Substitutions in a nanobody against a DUF6968 protein

The target was a DUF6968 domain-containing protein from unclassified Hyphomicrobiales.

Target sequence: MLKRRLNLKIQNSLLFVDIRVFPPRESDGCWMCRYEIEWPEGRQTMEAGGSDSVQSLIGALQMIGADLYTSSYHRNGELQSLGDGWTGYGFPVPYNLRDALIGEDARFF

Starting nanobody, numbered sequentially rather than by an antibody scheme: DVQLQASGGGSVQAGGSLRLSCVASQNILDFYTMGWYRQVPGSQRERVALITNDGWSIAGSVEGRFTISRDNAKNSIYLQMNNLKPEDSAVYYCRAYLGREYWGQGTQVTVSS

Backbone model:
């Protein structure tokens, strides 16, 4: 299981967004990679599909990036960068969202 | 502006199937993140599925039962819903996102036991 925590600053409150990625599993001739995002409003659980285990993992990471960059928390400037010199959230995005990446996310992904 | 037209909802008994369609007014599928969401009155919209050129994801609660797909020639995305359960009853919305978001008007799915 892979984990990452991001910080949310809403007004003067500090909250957390916990992200979990589970080992890919084979299901009905394809691979599925479960990921969870613990938003303040509730847990989001999703399955990213792929043709092999690696592709499903990459897909999950990209879909997490998509969820972060399309969130109101990102749009409102409330979702904080990963930190320790990394501007951005530390996740790639699908190709169609590449121009939304910021900082080190844009440089490395 | 992008207009999205969702259709294919209806009433079915538990175990039945439905196929939802969402047609975009413009050629956007190569550029937008497309998705299906659902909402029960009094609750927030719940993401059901996403699709891009690079891949797709589906909510864990419907994995193995629902499949998202697209047809670029028809500017359409689809949600194939199999083995429907009463808890799948909701208004289903399609969404297109690229910096700005657009929503369809929704299509009602009702699953009776």
């Amino acid at each position: 299981m892979l984990k990452r925590r991001l910080n949310l600053k809403i007004q003067n409150s500090l909250l957390f967004v916990d992200i979990r990625v589970f080992p890919p599993r084979e299901s009905d001739g394809c691979w599925m990679c479960r990921y969870e995002i613990e938003w303040p409003e509730g847990r989001q659980t999703m399955e990213a599909g792929g043709s092999d285990s690696v592709q499903s993992l990459i897909g999950a990471l990209q879909m997490i990036g998509a969820d972060l960059y399309t969130s109101s928390y990102h749009r409102n400037g409330e979702l904080q960068s990963l930190g320790d010199g990394w501007t951005g959230y530390g996740f790639p995005v699908p190709y169609n969202l590449r121009d939304a990446l910021i900082g080190e996310d844009a440089r490395f992904f | 502006d992008v207009q999205l037209q969702a259709s294919g909802g209806g009433s079915v008994q538990a175990g039945g199937s439905l196929r939802l369609s969402c047609v975009a007014s413009q050629n956007i599928l190569d550029f937008y993140t497309m998705g299906w969401y659902r909402q029960v009155p009094g609750s927030q919209r719940e993401r059901v599925a996403l699709i891009t050129n690079d891949g797709w994801s589906i909510a864990g609660s419907v994995e193995g039962r629902f499949t998202i797909s697209r047809d670029n020639a028809k500017n359409s995305i689809y949600l194939q819903m199999n083995n429907l359960k009463p808890e799948d009853s909701a208004v289903y919305y399609c969404r297109a996102y690229l910096g700005r978001e657009y929503w369809g008007q929704g299509t009602q799915v009702t699953v009776s036991s």

All structures and binding changes were predicted computationally, and none was confirmed by measurement.

1. The first variant was Tyr32→Phe/Ser57→Asn. In the binder, Tyr32 of CDR1 only grazed target Asn96, while Ser57 of CDR2 hydrogen-bonded to target Tyr35 and lay against Ala48. The pair was predicted to be affinity-reducing, so the starting design remained the incumbent. No reliable binding mode emerged. Asparagine may have been too large to sit against the target's strands, but its effect was not isolated.

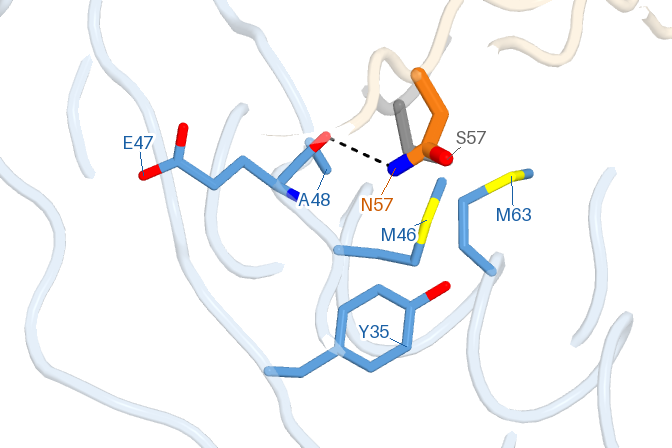
Ser57→Asn near target Tyr35, Met46 and Ala48, with the old side chain gray, the new one orange and target residues blue. Only one of the repeated predictions is pictured each time, with dashes for its possible hydrogen bonds; the description keeps to bonds found in a majority of the models.

2. Thr33→Tyr/Arg100→Glu replaced a CDR1 threonine that hydrogen-bonded to target Asn96 and a CDR3 arginine with no lasting target contact. The computed verdict was greatly improved binding, and both substitutions were carried forward. Tyr33 packed against Thr70 in a target helix, and neighboring binder Tyr32 settled onto the target loop at Asn96 and Leu97. The larger ring plausibly extended the buried surface. Glu100 found no steady partner, though a contribution from its charge could not be excluded.

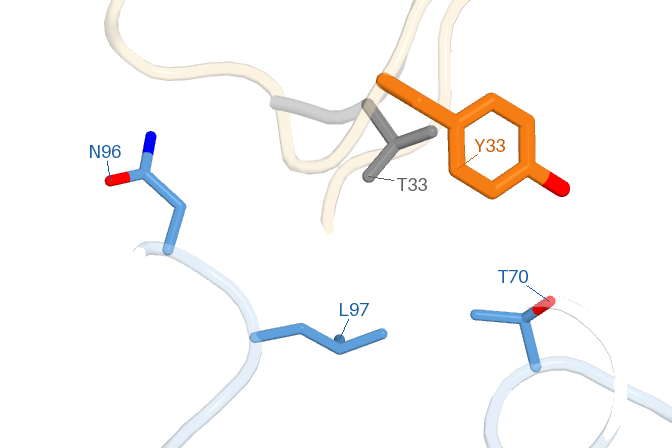
Thr33→Tyr with target Thr70, Asn96 and Leu97.

3. Ile58→Met altered a CDR2 residue whose backbone paired with that of target Glu47. The predicted binding call was a large loss, and the incumbent stayed. Met58 kept the pairing, but the nearby backbone hydrogen bond from binder Gly60 to target Thr45 disappeared. Beta-branched residues favor extended backbones, so isoleucine may have held this segment in line with the target strand.

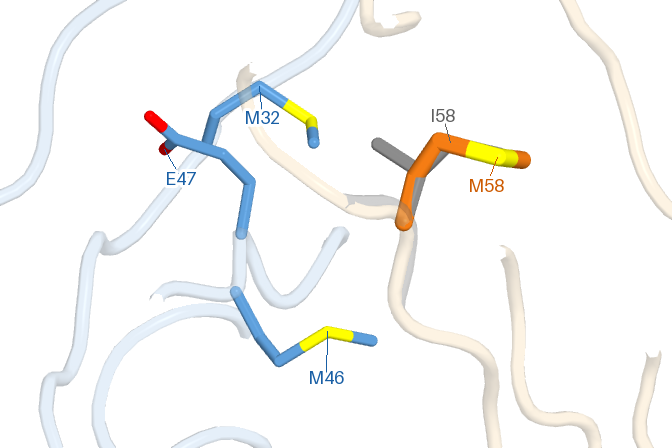
Ile58→Met with target Met32, Met46 and Glu47.

4. Thr52→Ser/Gly55→Val changed CDR2, where Thr52 rested on target Met63 and Pro94 and Gly55 hardly reached Met63. In the modelled complex this was an affinity-enhancing change, and it became the incumbent. Ser52 still met Pro94, while Val55 covered target Gly59, Gln62, Met63 and Pro94. Binder Leu50 also gained contact with target Met46 and Met63. Filling the space between helix and loop may have helped, as may trimming position 52.

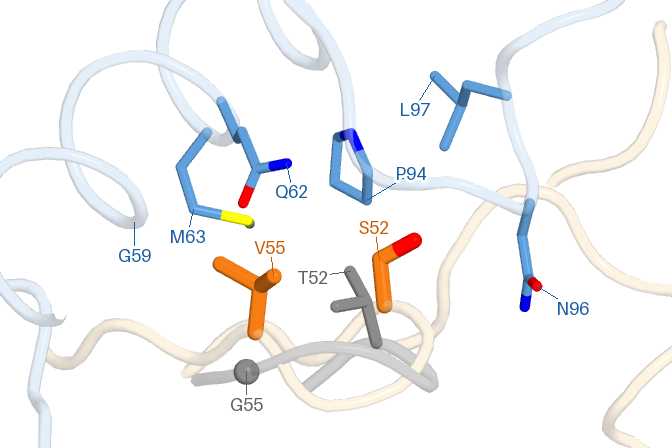
Gly55→Val and Thr52→Ser with target Gly59, Gln62, Met63 and Pro94.

5. Ser57→Lys removed the binder hydroxyl that bonded to target Tyr35, in a site also lined by Met46 and Ala48. The predicted verdict was sharply reduced binding, so serine was kept. The complex could not be modelled with confidence. A long, charged side chain probably could not fit this snug, largely nonpolar site.

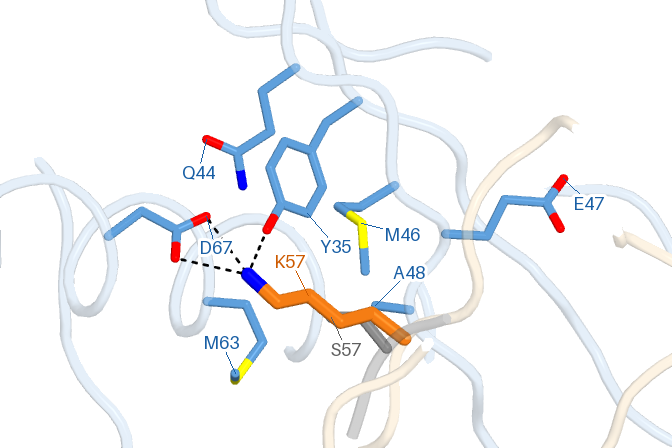
Ser57→Lys with target Tyr35, Met46, Ala48 and Asp67.

6. Ser52→Arg replaced the small binder residue lying against target Pro94. The computed call was a large loss, leaving the incumbent in place. There was no trustworthy pose to inspect, but crowding of the target loop by arginine was a reasonable guess.

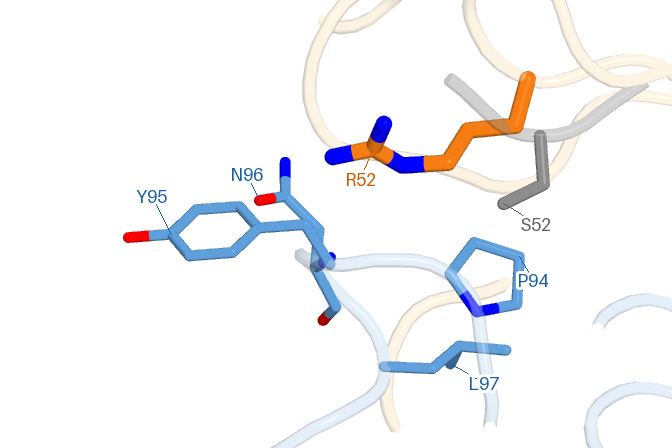
Ser52→Arg with target Pro94, Tyr95, Asn96 and Leu97.

7. Val55→Ser put a polar group where the binder's valine touched target Gly59, Gln62, Met63 and Pro94. The variant was predicted to be affinity-neutral and was not adopted. Ser55 hydrogen-bonded to Gln62 and still touched Met63, while binder Tyr33 reached target Met63 and Leu97. These contacts apparently offset the lost packing, suggesting that position 55 did not have to be hydrophobic.

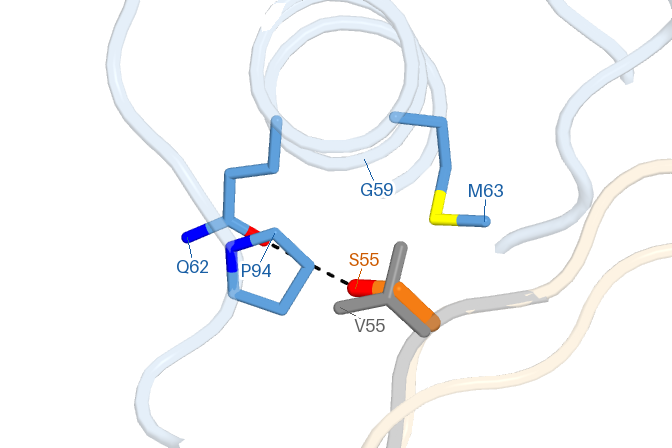
Val55→Ser with target Gly59, Gln62, Met63 and Pro94.

8. Tyr33→Phe/Ser52→Thr came next. Binder Tyr33 had lain on target Ala66 and Thr70, hydrogen-bonding to the latter, and Ser52 on target Pro94. The modelled verdict was much weaker binding, and neither substitution was kept. Phe33 retained only the packing against Thr70. Thr52 added target Met63, but binder Arg47, Leu50 and Val55 lost their packing against target Gln44, Met46 and Gln62, respectively. The missing hydroxyl, the added methyl or both may have shifted how the binder sat.

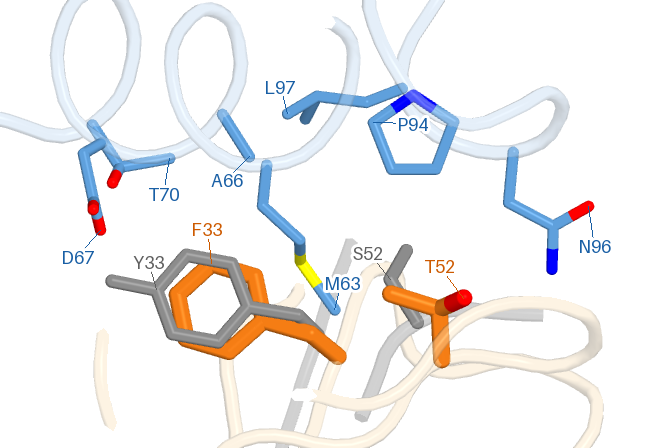
Tyr33→Phe and Ser52→Thr with target Met63, Ala66, Thr70 and Pro94.

9. Tyr32→Ile/Ala59→Ser exchanged a CDR1 ring that contacted target Leu97 and Ala100, and a CDR2 alanine that only brushed target Thr45 and Met46. The predicted call was no change, and the incumbent stood. Both new residues made marginal contact, while binder Arg95 bonded to the backbone of target Thr70 and binder Tyr33 reached target Met63. The ring at 32 seemed dispensable, perhaps because other contacts compensated.

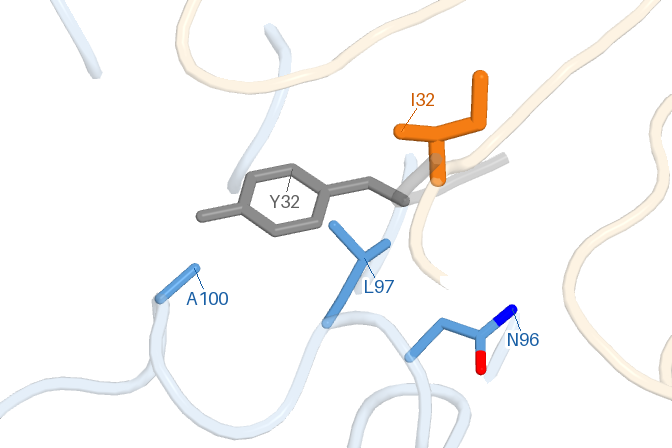
Tyr32→Ile with target Asn96, Leu97 and Ala100.

10. Trp56→Arg/Ser57→Thr altered adjacent CDR2 residues. Trp56 had covered target Met32 and Gly49 and paired with the Gly49 backbone, while Ser57 bonded to target Tyr35. This was computed to be strongly affinity-reducing and was dropped. Arg56 scarcely engaged the strand, and Thr57 stayed packed but lost the Tyr35 bond. Losing either the tryptophan's broad face or the serine's precise fit could have explained the result.

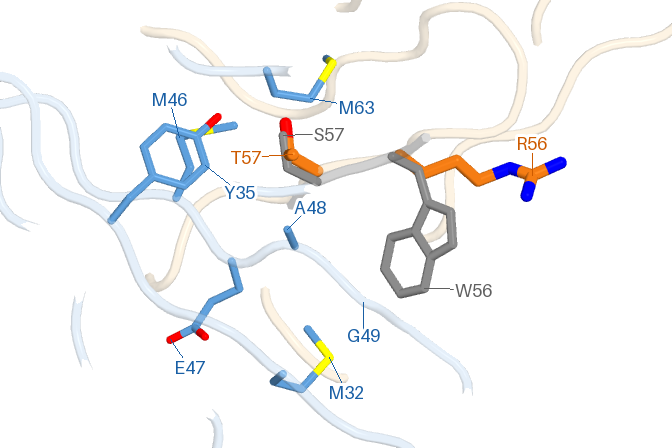
Ser57→Thr and Trp56→Arg with target Met32, Tyr35, Ala48 and Gly49.

11. Tyr33→Asn/Leu50→Val shortened two binder side chains, the first touching target Ala66 and Thr70, the second target Met46 and Met63. The predicted verdict was essentially unchanged binding, so the incumbent remained. Asn33 contacted target Thr70 and Leu97, Val50 kept Met63, and binder Ser52 and the Tyr32 backbone formed hydrogen bonds to target Asn96. Those bonds may have made up for the smaller side chains.

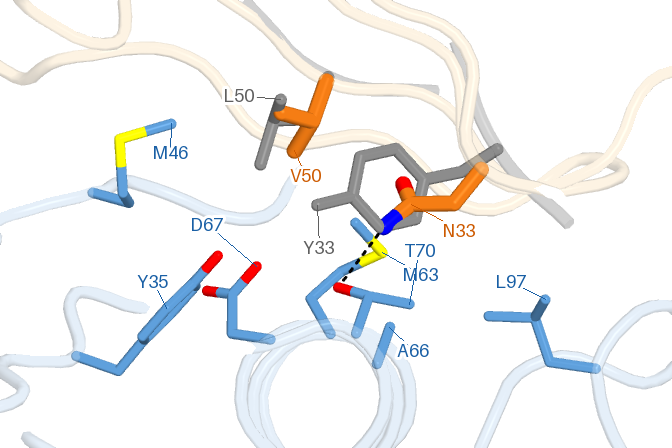
Tyr33→Asn and Leu50→Val with target Met46, Met63, Thr70 and Leu97.

12. Phe31→Leu changed a CDR1 residue that used its backbone to bond to target Asn96. The computed binding call was a gain, making this the new incumbent. Leu31 itself only skimmed Asn96, and the backbone bond passed to binder Tyr32, which let go of target Leu97. Binder Tyr33 added packing against target Met63 and Leu97. The benefit was probably an indirect reseating of CDR1, although similar shifts had appeared in neutral variants, so the contacts did not fully explain it.

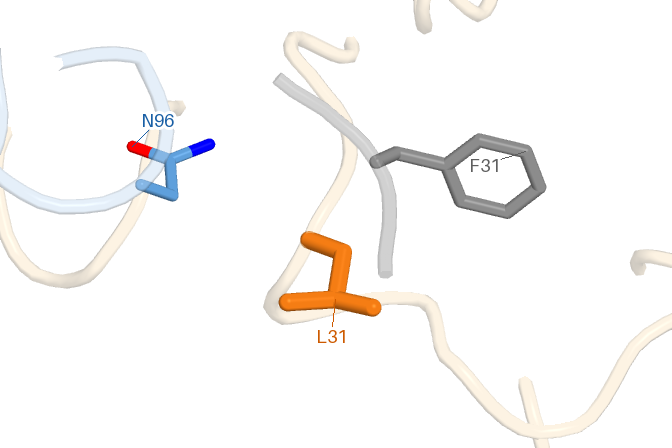
Phe31→Leu with target Asn96.

13. Asp30→Ser/Val55→Phe replaced a CDR1 aspartate at the fringe of target Asn96 and the valine lying on target Gly59, Met63 and Pro94. The modelled change was affinity-neutral and was not carried forward. The Ser30 backbone bonded to Asn96, and Phe55 additionally reached target Ile58 and Gln62. However, binder Asn53 lost its bond to Asn96, and binder Glu63 lost its bond to target Ser27 and sat near the like-charged Glu47. The gains and costs may have cancelled.

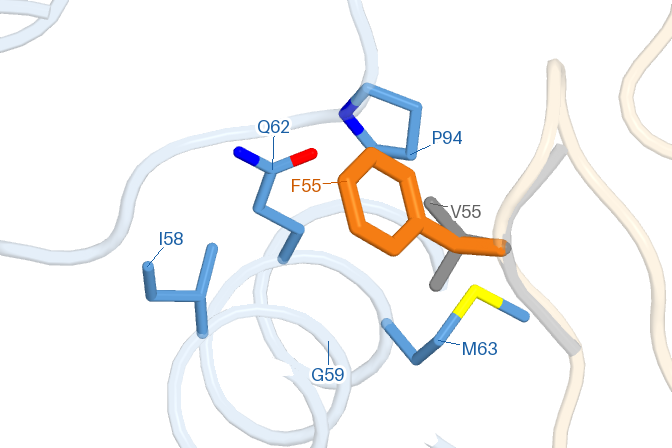
Val55→Phe with target Ile58, Gly59, Gln62, Met63 and Pro94.

14. Tyr33→Phe/Ile58→Val followed. Binder Tyr33 by then spanned target Met63, Ala66, Thr70 and Leu97 and hydrogen-bonded to Asp67, while binder Ile58 paired with the target Glu47 backbone. The predicted verdict was about the same binding, and the incumbent held. Phe33 preserved the packing without the hydrogen bond, and Val58 preserved the pairing, consistent with a role for beta-branching. The hydroxyl looked optional here, which cast suspicion on Thr52 in variant 8, though the backgrounds differed.

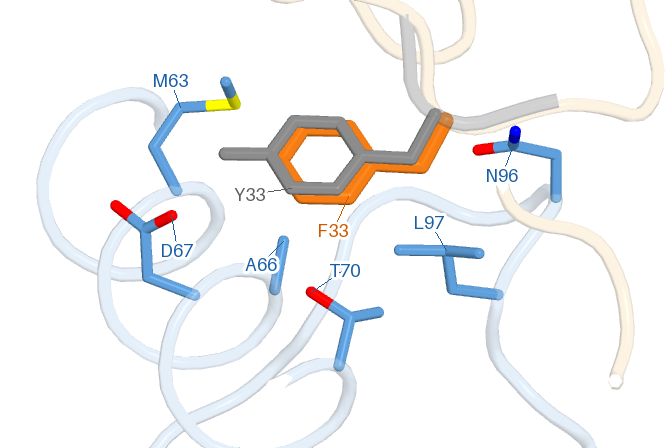
Tyr33→Phe with target Met63, Ala66, Asp67, Thr70 and Leu97.

15. Ser52→Thr/Val55→Gly restored two of the binder's starting residues. Ser52 had touched target Pro94 and bonded to Asn96, and Val55 had covered target Gly59, Met63 and Pro94. The computed call was a loss, so the reversal was discarded. Thr52 lacked the Asn96 bond, Gly55 made almost no contact, and binder Tyr33 and Leu50 came away from target Met63. This mirrored variant 4 and suggested that covering Met63 mattered, again without separating the two positions.

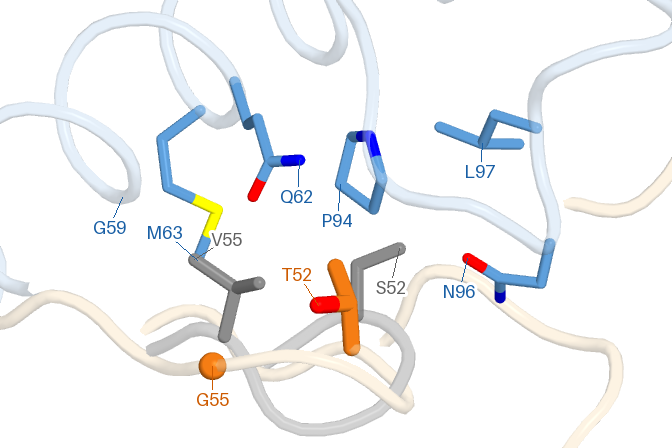
Ser52→Thr and Val55→Gly with target Gly59, Met63, Pro94 and Asn96.

16. Ser57→Arg/Tyr97→Phe changed the serine tucked against target Tyr35, Met46 and Ala48, along with a CDR3 tyrosine resting on target Thr70. The variant was predicted to be severely affinity-reducing, and the incumbent was retained. No dependable arrangement of the complex was found. Given the result with lysine alone, bulk and charge at 57 were the likelier cause.

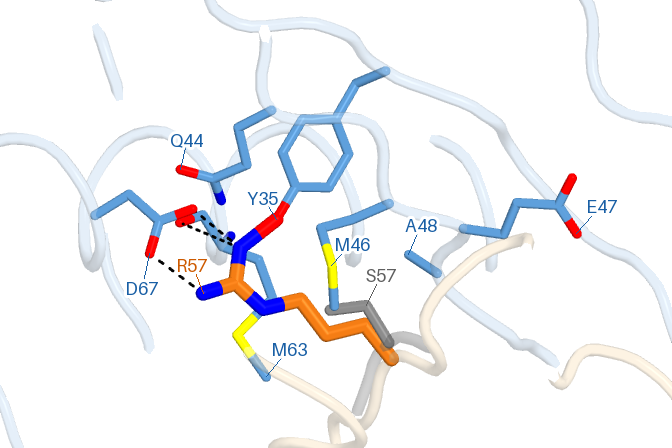
Ser57→Arg with target Tyr35, Met46, Ala48 and Asp67.

17. Tyr33→Asn/Asn53→Trp replaced the binder ring spanning target Met63, Ala66, Thr70 and Leu97, and a CDR2 asparagine whose backbone bonded to target Asn96. The modelled verdict was reduced binding, and the pair was not kept. Asn33 bonded to target Asp67 and Thr70, and Trp53 lay on target Tyr95 and Asn96 without the backbone bond. Binder Arg47 lost its salt bridge to Asp67, and binder Gly60 its bond to target Thr45. Since Asn33 had been tolerated in variant 11, the tryptophan or the combination may have displaced the binder.

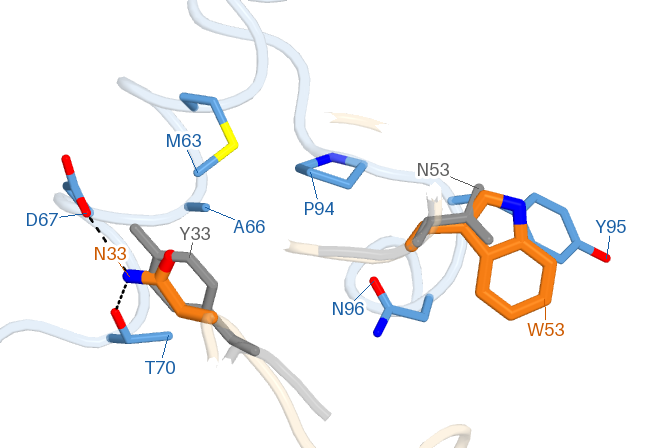
Tyr33→Asn and Asn53→Trp with target Asp67, Thr70, Tyr95 and Asn96.

The best design was variant 12, which carried Phe31→Leu/Thr33→Tyr/Thr52→Ser/Gly55→Val/Arg100→Glu. It was predicted to bind far better than the start, with a confidently modelled interface.

Final sequence: DVQLQASGGGSVQAGGSLRLSCVASQNILDLYYMGWYRQVPGSQRERVALISNDVWSIAGSVEGRFTISRDNAKNSIYLQMNNLKPEDSAVYYCRAYLGEEYWGQGTQVTVSS

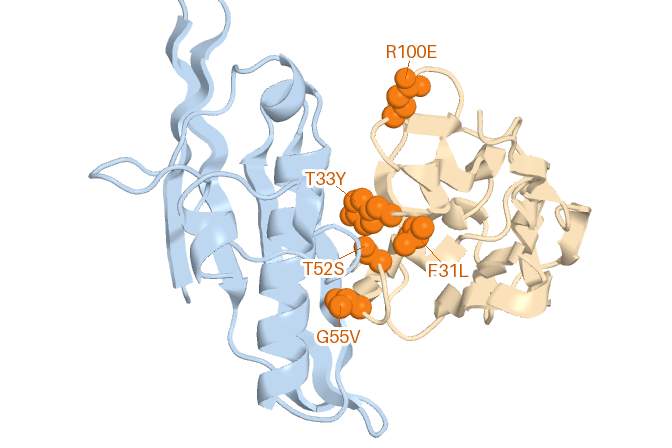
The final complex, with the target pale blue, the binder pale orange and side chains that differ from the start as orange spheres.

Overall, the predictions favored a binder that paired the backbones of Trp56, Ile58 and Gly60 with the target strand at Gly49, Glu47 and Thr45. That stretch did best with tryptophan at 56, serine at 57 to bond with target Tyr35, and a beta-branched residue at 58. Framework Arg47 and Glu63 supplied salt bridges to target Asp67 and Arg25, though neither was varied.

Against the target's helix and loop, the predictions favored leucine at binder position 31, serine at 52, and a side chain rather than glycine at 55, where valine, serine and phenylalanine all served. An aromatic ring suited 33, although asparagine was tolerated in one pairing. The changes to avoid were long, charged residues at 52 or 57 and methionine at 58. Threonine at 52, tryptophan at 53 and arginine at 56 also looked unfavorable, on the weaker evidence of paired substitutions.